Changing a nanobody against ParE, step by step

The target is the plasmid stabilization system protein ParE from Sphingobacteriaceae.

Target sequence: MSLSIFYTPTAKETLTAVYSFIEGKFGRHSADKFLLKAERTIAVVGKQPFLFRASAIDTQIRIALVTKQCSLFYLVRDSSVHLLFFWDNRQEPI

Starting nanobody, numbered sequentially along the chain: QVQLVESGGGLVQAGGSLRLSCAASGFTFRIKFMNWFRRAPGKEREFVAAIETRGGITFYTDSVQGRFTISRDHAKNTVSLQMNSLRPEDTAVYYCAAVTNPLDPDSTYWGQGTRVTVSA

The two are predicted to dock like this:
């Protein structure tokens, strides 16, 4: 069973921010590879929403590893998955 | 030494408001998320709200969405929970929690809790 995938506005913004960070630091090829991995991870999340571990925040908020440095936080509901944000731990604190 | 101190709990009538605060000190690692949980009498502790400390991303359990607002004072390393339109079912001990690594469940630090009682 594959759940419907919904992007929150924050998920869209943070995906773009991580892409831009990687592009600026490592070039377009690396940023495109990141985007491909993100797309593949989202597809897996839709098919197997409980495959990835629960976060330390809450058991319904799950964390999928997109890369070693970037995670996707998402929320599982009865018939849908809501992408919350992408979190890259290489970026400086705001 | 790590410390989380909650304040602002009390007795309030249904429909009223309360503001909880939590001050964090003594952390040697950066806090990545500040959270509120609650435990009603005889029930398991449940998630209420969280705020991500870098970008300010917030999220809430369904039963409080639109009524509660979590916020953070970056300069003071404090988190607040504004609770509006309170209901008797919001009666609980509210705990502040700090997470230094969202991928590691052992990285969660807990406060002692502050009691909120909502009377009909």
């Amino acid at each position: 069973m594959s759940l419907s995938i919904f992007y929150t506005p924050t998920a869209k913004e943070t995906l773009t921010a991580v892409y831009s960070f990687i592009e600026g630091k490592f070039g377009r090829h690396s940023a495109d590879k990141f985007l491909l991995k993100a797309e593949r991870t989202i597809a897996v999340v839709g098919k197997q929403p409980f495959l990835f571990r629960a976060s330390a925040i809450d058991t319904q908020i799950r964390i999928a590893l997109v890369t070693k440095q970037c995670s996707l936080f998402y929320l599982v509901r009865d018939s849908s998955v809501h992408l919350l944000f992408f979190w890259d731990n290489r970026q400086e604190p705001i | 030494q790590v410390q989380l101190v909650e304040s602002g709990g009390g007795l309030v009538q249904a429909g009223g408001s309360l503001r909880l605060s939590c001050a964090a000190s003594g952390f040697t690692f950066r806090i990545k998320f500040m959270n509120w949980f609650r435990r009603a009498p005889g029930k398991e502790r449940e998630f209420v709200a969280a705020i991500e400390t870098r970008g300010g991303i917030t999220f809430y359990t369904d039963s409080v969405q639109g009524r509660f607002t979590i916020s953070r004072d970056h300069a003071k390393n404090t988190v607040s929970l504004q609770m509006n339109s309170l209901r008797p079912e919001d009666t609980a001990v509210y705990y502040c929690a700090a997470v230094t690594n969202p991928l590691d469940p052992d990285s969660t630090y807990w406060g002692q809790g502050t009691r909120v009682t909502v009377s009909a």

All structures and outcomes here are computed predictions, not laboratory measurements.

1. Problem: Is F33D+I57M+P102A+P105G bad news for the binding of the starting design, our first template? Solution: Yes, predicted binding is far worse. In the template, binder F33 lies against target I57, F73 and F85, and binder I57 also meets that F85. Binder P102 rests on target F73 and W87 and shares a backbone hydrogen bond with target A56, while binder P105 only grazes the surface. The variant cannot be placed reliably on the target. A charge among hydrophobic side chains makes F33D a plausible cause, but the changes are not separated. The template stays.

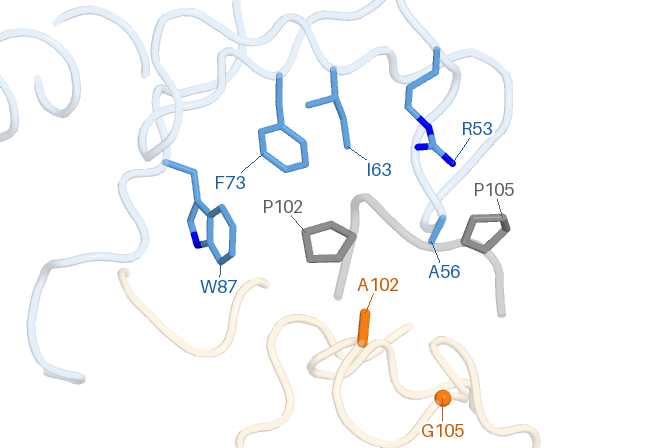
P102A and P105G laid onto the template's pose near target A56, F73 and W87, with old side chains gray, new ones orange and target residues blue. Only one of the repeated predictions is pictured each time, with dashes for its possible hydrogen bonds; the text counts only contacts that most of the models share.

2. Problem: Does G55R+T58A+L103W+D106N damage binding to the target? Solution: It doesn't; predicted binding improves. Binder W103 keeps the leucine's backbone hydrogen bond to target R53 and its contact with target I63, and it also leans against target R53 and W87. Binder R55 and A58 only brush the target, and position 106 makes no lasting contact in either form. The broad indole ring is the likeliest contributor, though it is not tested alone. This variant becomes the template.

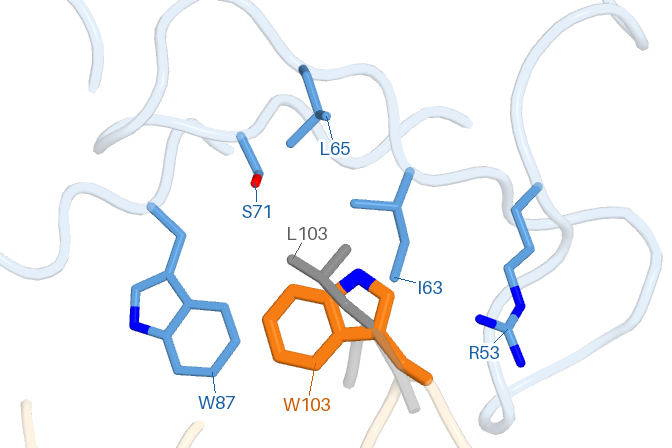
L103W beside target R53, I63, L65 and W87.

3. Problem: Is F33R positive, negative or null for affinity? Solution: Strongly negative, by prediction. Binder F33 sits among target I57, F73, F85 and W87, and with arginine there, no dependable complex emerges. This single change isolates position 33. The likely reason is that a charged group is costly to bury in a nonpolar patch, which would also fit the aspartate in step 1. The template keeps F33.

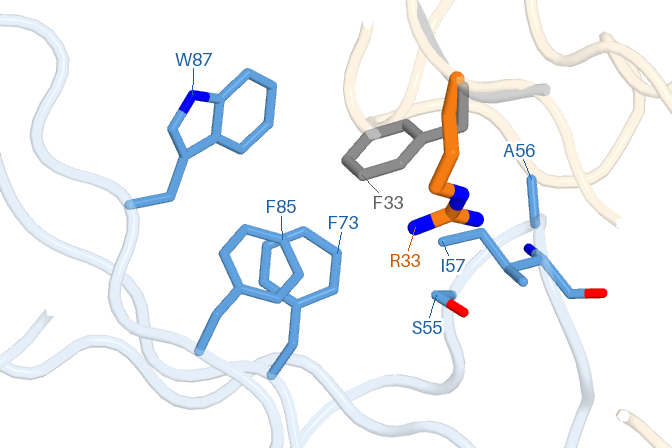
F33R laid onto the template's pose among target I57, F73, F85 and W87.

4. Problem: Does F59L strengthen or weaken the complex? Solution: It greatly strengthens the modelled complex. Leucine touches target L84 and F85 just as phenylalanine does, so the local contacts do not explain the gain. New hydrogen bonds appear elsewhere: binder N35 to the backbone of target I57, binder E52 to target W87, and binder R54 to the backbone of target N89. Perhaps the smaller side chain lets this particular design settle differently. F59L joins the template.

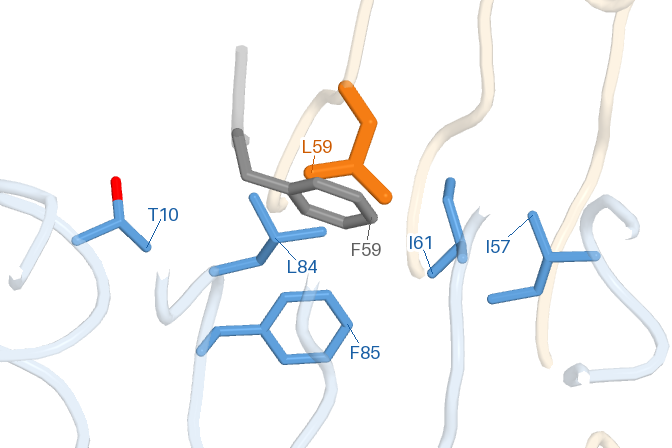
F59L near target I61, L84 and F85.

5. Problem: Is the E52Q variant predicted to bind more strongly? Solution: No, it is predicted to bind far more weakly. Binder E52 lies against target W87 and hydrogen-bonds to it, whereas Q52 finds no stable partner. Binder F33 also loses target F73, and binder R54 trades its bonds to the backbone of target N89 and Q91 for a salt bridge with target E92. A carboxylate generally accepts a hydrogen bond from an indole more strongly than an amide does, which may explain why so small a change matters. E52 stays.

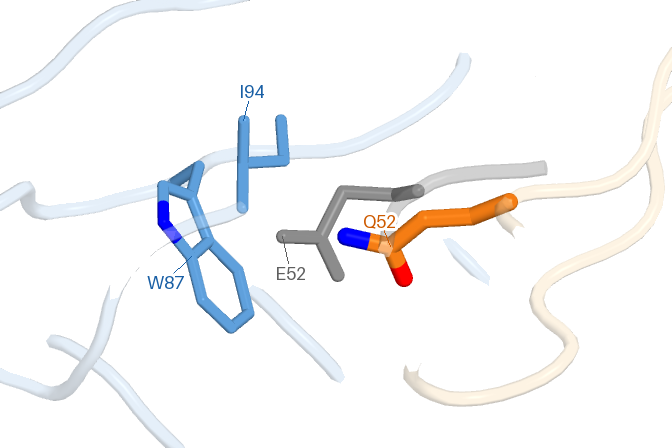
E52Q beside target W87 and I94.

6. Problem: Put plainly, does F33H+N35D+D104A+S107D help or harm binding? Solution: It harms predicted binding badly, leaving no trustworthy arrangement of the two proteins. Histidine makes binder position 33 more polar where it faces target I57, F73 and F85. Binder N35 bonds to the backbone of target I57, and aspartate brings a charge next to that same patch. Binder D104 and S107 only skim target A56, so the first two changes are the stronger suspects. None is kept.

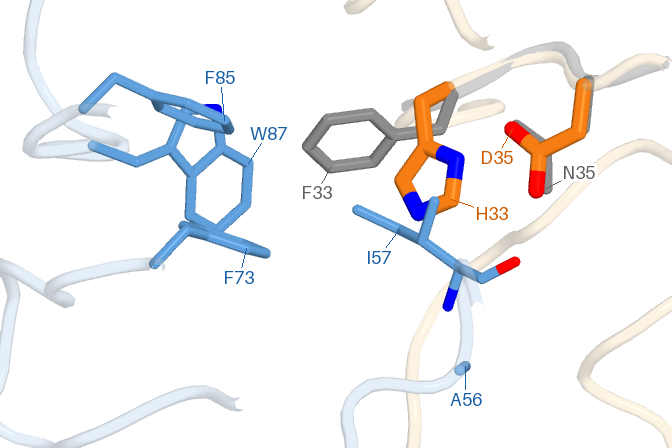
F33H and N35D laid onto the template's pose near target I57, F73 and F85.

7. Problem: Is R55H+L59Y+P102W bad news for binding? Solution: Yes, very bad news in the prediction. In the template, binder R55 bonds to target Q91 and touches target I94, binder L59 meets target L84 and F85, and binder P102 nestles against target I63, F73 and W87. The variant has no convincing bound position. Tryptophan may be too bulky for the proline's site, but the other changes could share the blame. The template stands.

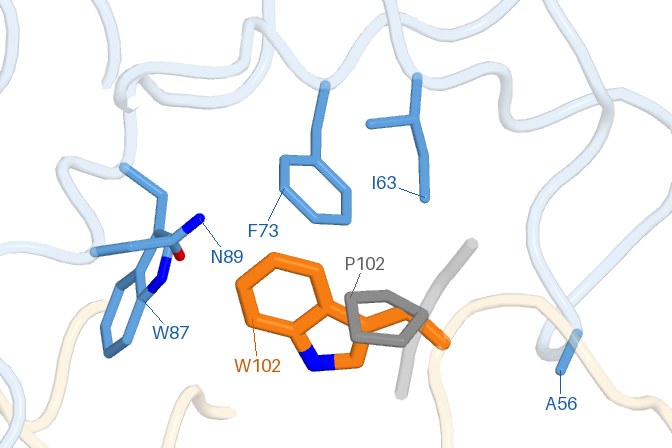
P102W among target A56, I63, F73 and W87.

8. Problem: Does V99I+N101S+W103L+D104K damage binding? Solution: It does; predicted binding suffers. In this template, binder W103 spreads over target R53, I63, A64 and L65 and bonds to target S71, whereas leucine reaches only target I63 and N89. Binder I99 adds contact with target I57, but S101 and K104 hold on to nothing, and hydrogen bonds from binder N35 and R54 disappear. Losing the large ring is a reasonable explanation, consistent with step 2, though not isolated. The changes are dropped.

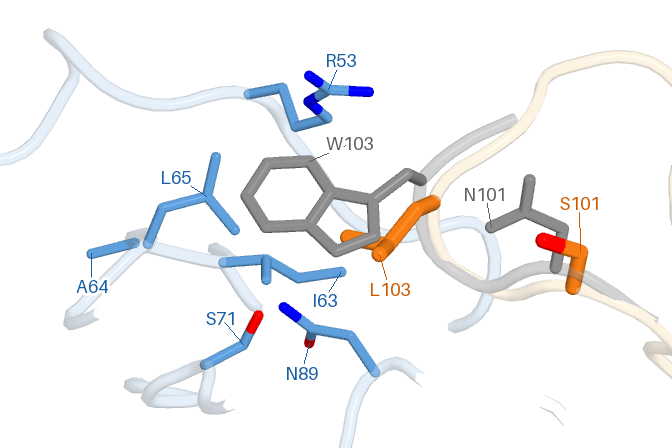
W103L and N101S with target R53, I63, L65, S71 and N89.

9. Problem: How does L59F+N101D+T108V rate for affinity: positive, negative or null? Solution: Positive, as computed. Binder V108 replaces the threonine's hydrogen bond to the backbone of target A56 with nonpolar contact on that residue, while binder position 101 remains marginal. Binder F59 meets target L84 and F85, as leucine does. Elsewhere, binder F37 and F47 close onto target I57 and the backbone of binder A58 bonds to target T10, although binder N35 loses its bond. Since this reverses step 4, either the companion changes outweigh a cost or the preference at 59 depends on context. All three enter the template.

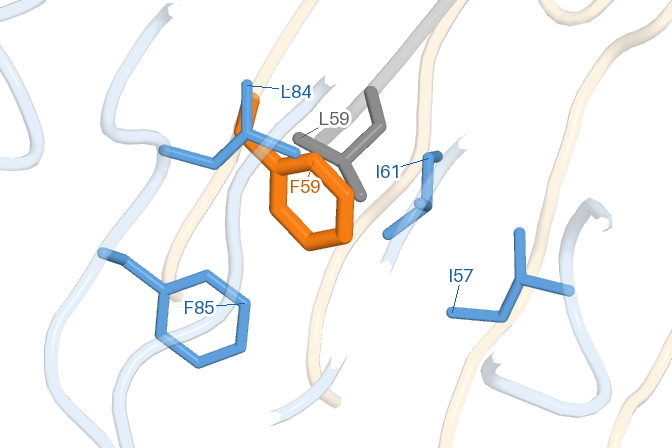
L59F near target I57, I61, L84 and F85.

10. Problem: Does I57Q+V99I+P102I+W103D strengthen or weaken the complex? Solution: Neither, according to the prediction. Binder D103 gives up target I63 and L65 but forms a salt bridge with target R53. Binder I102 keeps the backbone bond to target A56 and touches target S55, I63 and F73, though no longer W87. Binder Q57 retains target T14 and loses target F85, while binder I99 meets target I57 as valine does. Gains and losses may cancel. The template is unchanged.

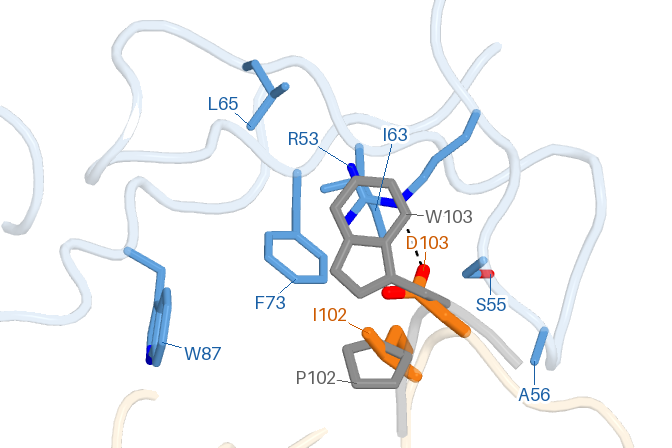
P102I and W103D with target R53, A56, I63 and F73.

11. Problem: Is the P102M variant predicted to bind more strongly? Solution: No, its predicted binding is comparable. Methionine preserves the backbone bond to target A56 and contacts target I63 in place of F73 and W87. Hydrogen bonds from binder E52 and W103 drop out without evident cost. Together with step 10, this suggests that position 102 accepts other medium-sized nonpolar side chains while its backbone stays paired. The template keeps P102.

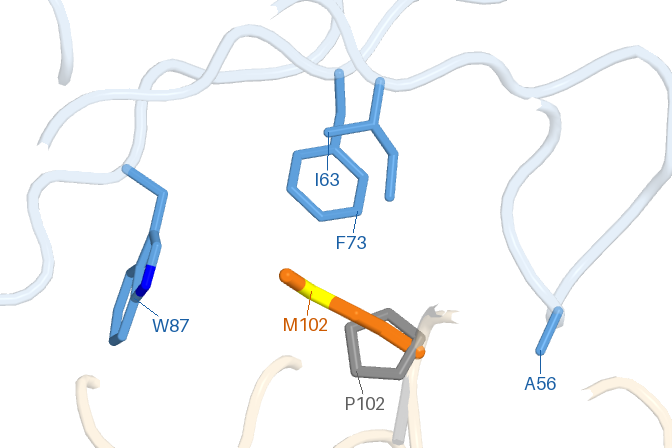
P102M among target A56, I63, F73 and W87.

12. Problem: In plain terms, does K32N+R54V+F59M+P105I help or harm binding? Solution: It does great harm to modelled binding. Yet binder N32 gains target W87, binder V54 lies along target E92 and P93 with a backbone bond to target I94, and binder I105 settles on target A56. Binder M59 keeps the phenylalanine's partners. These local contacts do not explain the result. Losses elsewhere might: binder F37 leaves target I57, and binder A58 and T61 lose their bonds to target T10 and R77. Nothing is carried forward.

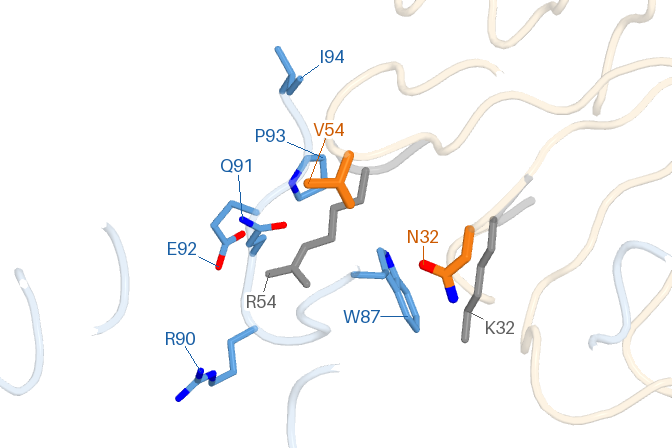
R54V and K32N near target W87, E92, P93 and I94.

13. Problem: Is W103Y bad news for binding? Solution: Yes, binding is expected to weaken. Tyrosine still touches target R53 and I63 and adds a hydrogen bond to target S71, but contact with target L65 and the backbone bond to target R53 are gone. The smaller ring probably covers this surface less well, and it lacks the charge that may help aspartate compensate in step 10. W103 stays.

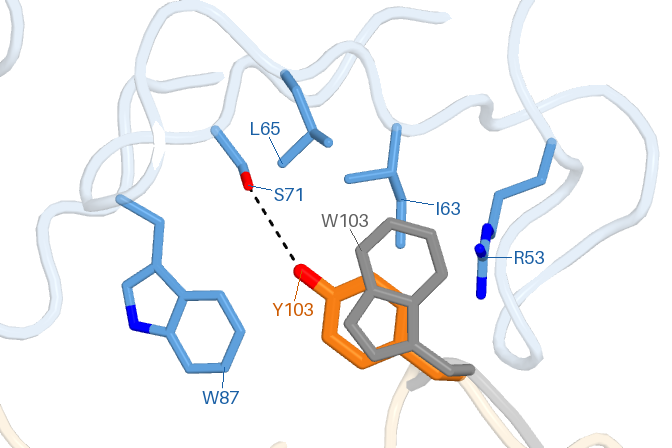
W103Y beside target R53, I63, L65 and S71.

14. Problem: Does P102S+W103L+V108F damage binding? Solution: It does; predicted binding suffers severely, and no reliable complex forms. Serine puts a small polar group where binder P102 meets target F73 and W87. Leucine shrinks the side chain covering target R53, I63 and L65, and phenylalanine adds bulk beside target A56. Any of these could unseat the binder's CDR3 loop, which carries all three. The template is retained.

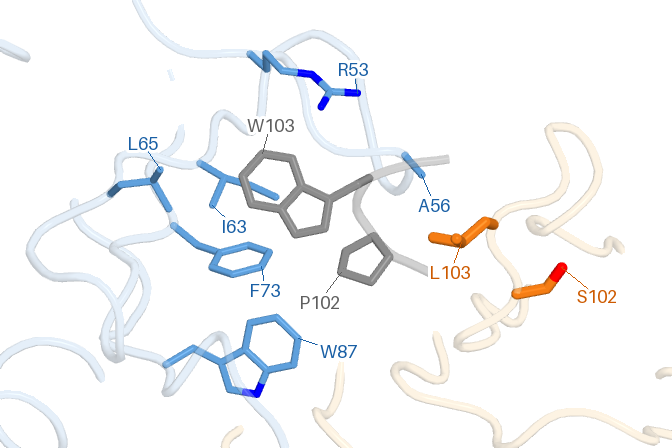
P102S and W103L laid onto the template's pose near target R53, I63, F73 and W87.

15. Problem: Is K32R positive, negative or null for affinity? Solution: Most likely null, by computation. Binder K32 has no persistent partner in this template, and arginine only brushes target W87. Exchanging one positive side chain for another at the rim presumably alters little. The template keeps K32.

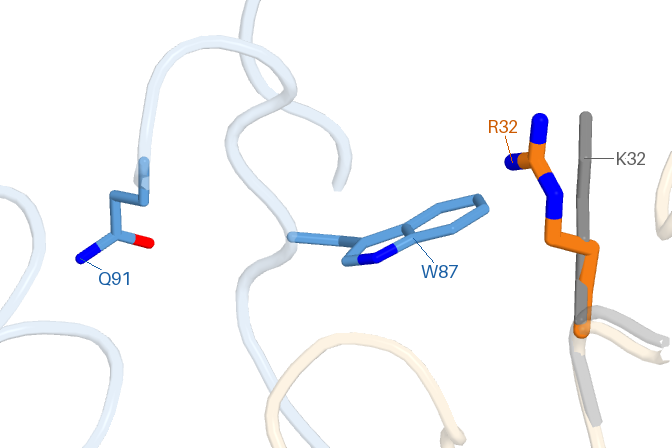
K32R near target W87 and Q91.

16. Problem: Does R55Y+A58Q+W103Y+V108F strengthen or weaken the complex? Solution: It sharply weakens the predicted complex. Binder Y55 gains target T14 and F85, and binder F108 extends to target I57. However, binder Q58 loses the backbone bond to target T10, and binder Y103 again gives up target L65 and the bond to target R53. Target W87 also loses its contact with binder F33 and its bond to binder E52. W103Y is unfavorable alone, and the larger drop here suggests that the other changes add to the cost. The template stays.

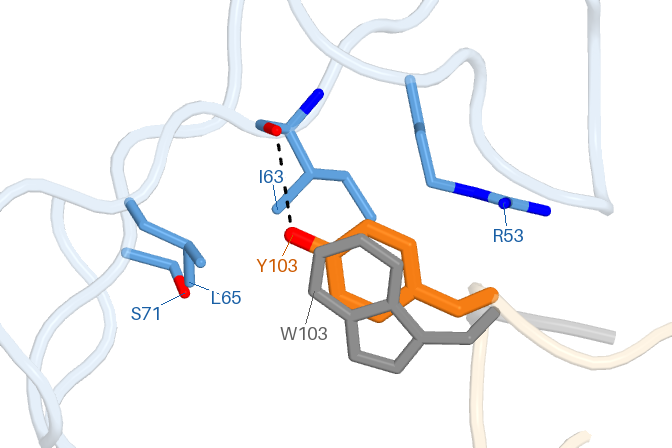
W103Y with target R53, I63, L65 and S71.

The best design is the template from step 9, which is predicted to bind far better than the start. It carries G55R+T58A+N101D+L103W+D106N+T108V, with position 59 back at phenylalanine.

Final sequence: QVQLVESGGGLVQAGGSLRLSCAASGFTFRIKFMNWFRRAPGKEREFVAAIETRRGIAFYTDSVQGRFTISRDHAKNTVSLQMNSLRPEDTAVYYCAAVTDPWDPNSVYWGQGTRVTVSA

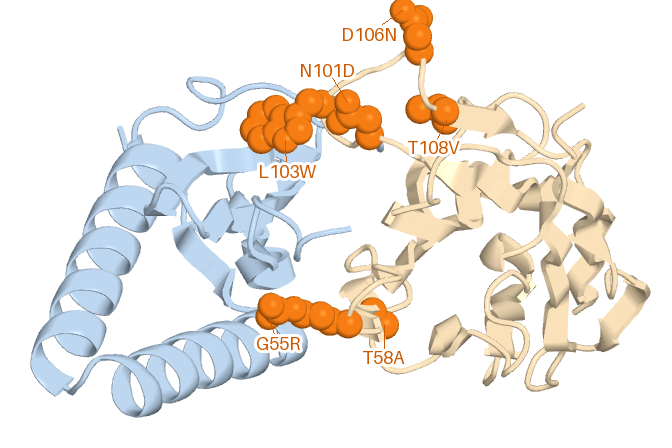
The final complex, with the target pale blue, the binder pale orange and side chains that differ from the start as orange spheres.

The predictions favor a hydrophobic center, with binder F33 against target I57, F73, F85 and W87, and binder F37, F47 and V99 gathered around target I57. They favor glutamate over glutamine at binder 52, facing target W87, and tryptophan at binder 103, spanning target R53, I63 and L65. Aspartate at 103 is tolerated in one combination. Binder 102 suits proline or a moderate nonpolar residue that keeps the backbone bond to target A56. Binder 59 takes leucine or phenylalanine against target L84 and F85, depending on context. Around this center, the backbone of binder A58 bonds to target T10, and binder T61 and D62 engage target R77.

The predictions disfavor arginine at binder 33 and tyrosine at 103. With less certainty, because these changes come in groups, they also disfavor aspartate or histidine at 33, alanine, serine or tryptophan at 102, leucine at 103 and phenylalanine at 108. New contacts at the rim do not improve predicted binding in the variants that give up established ones to make them.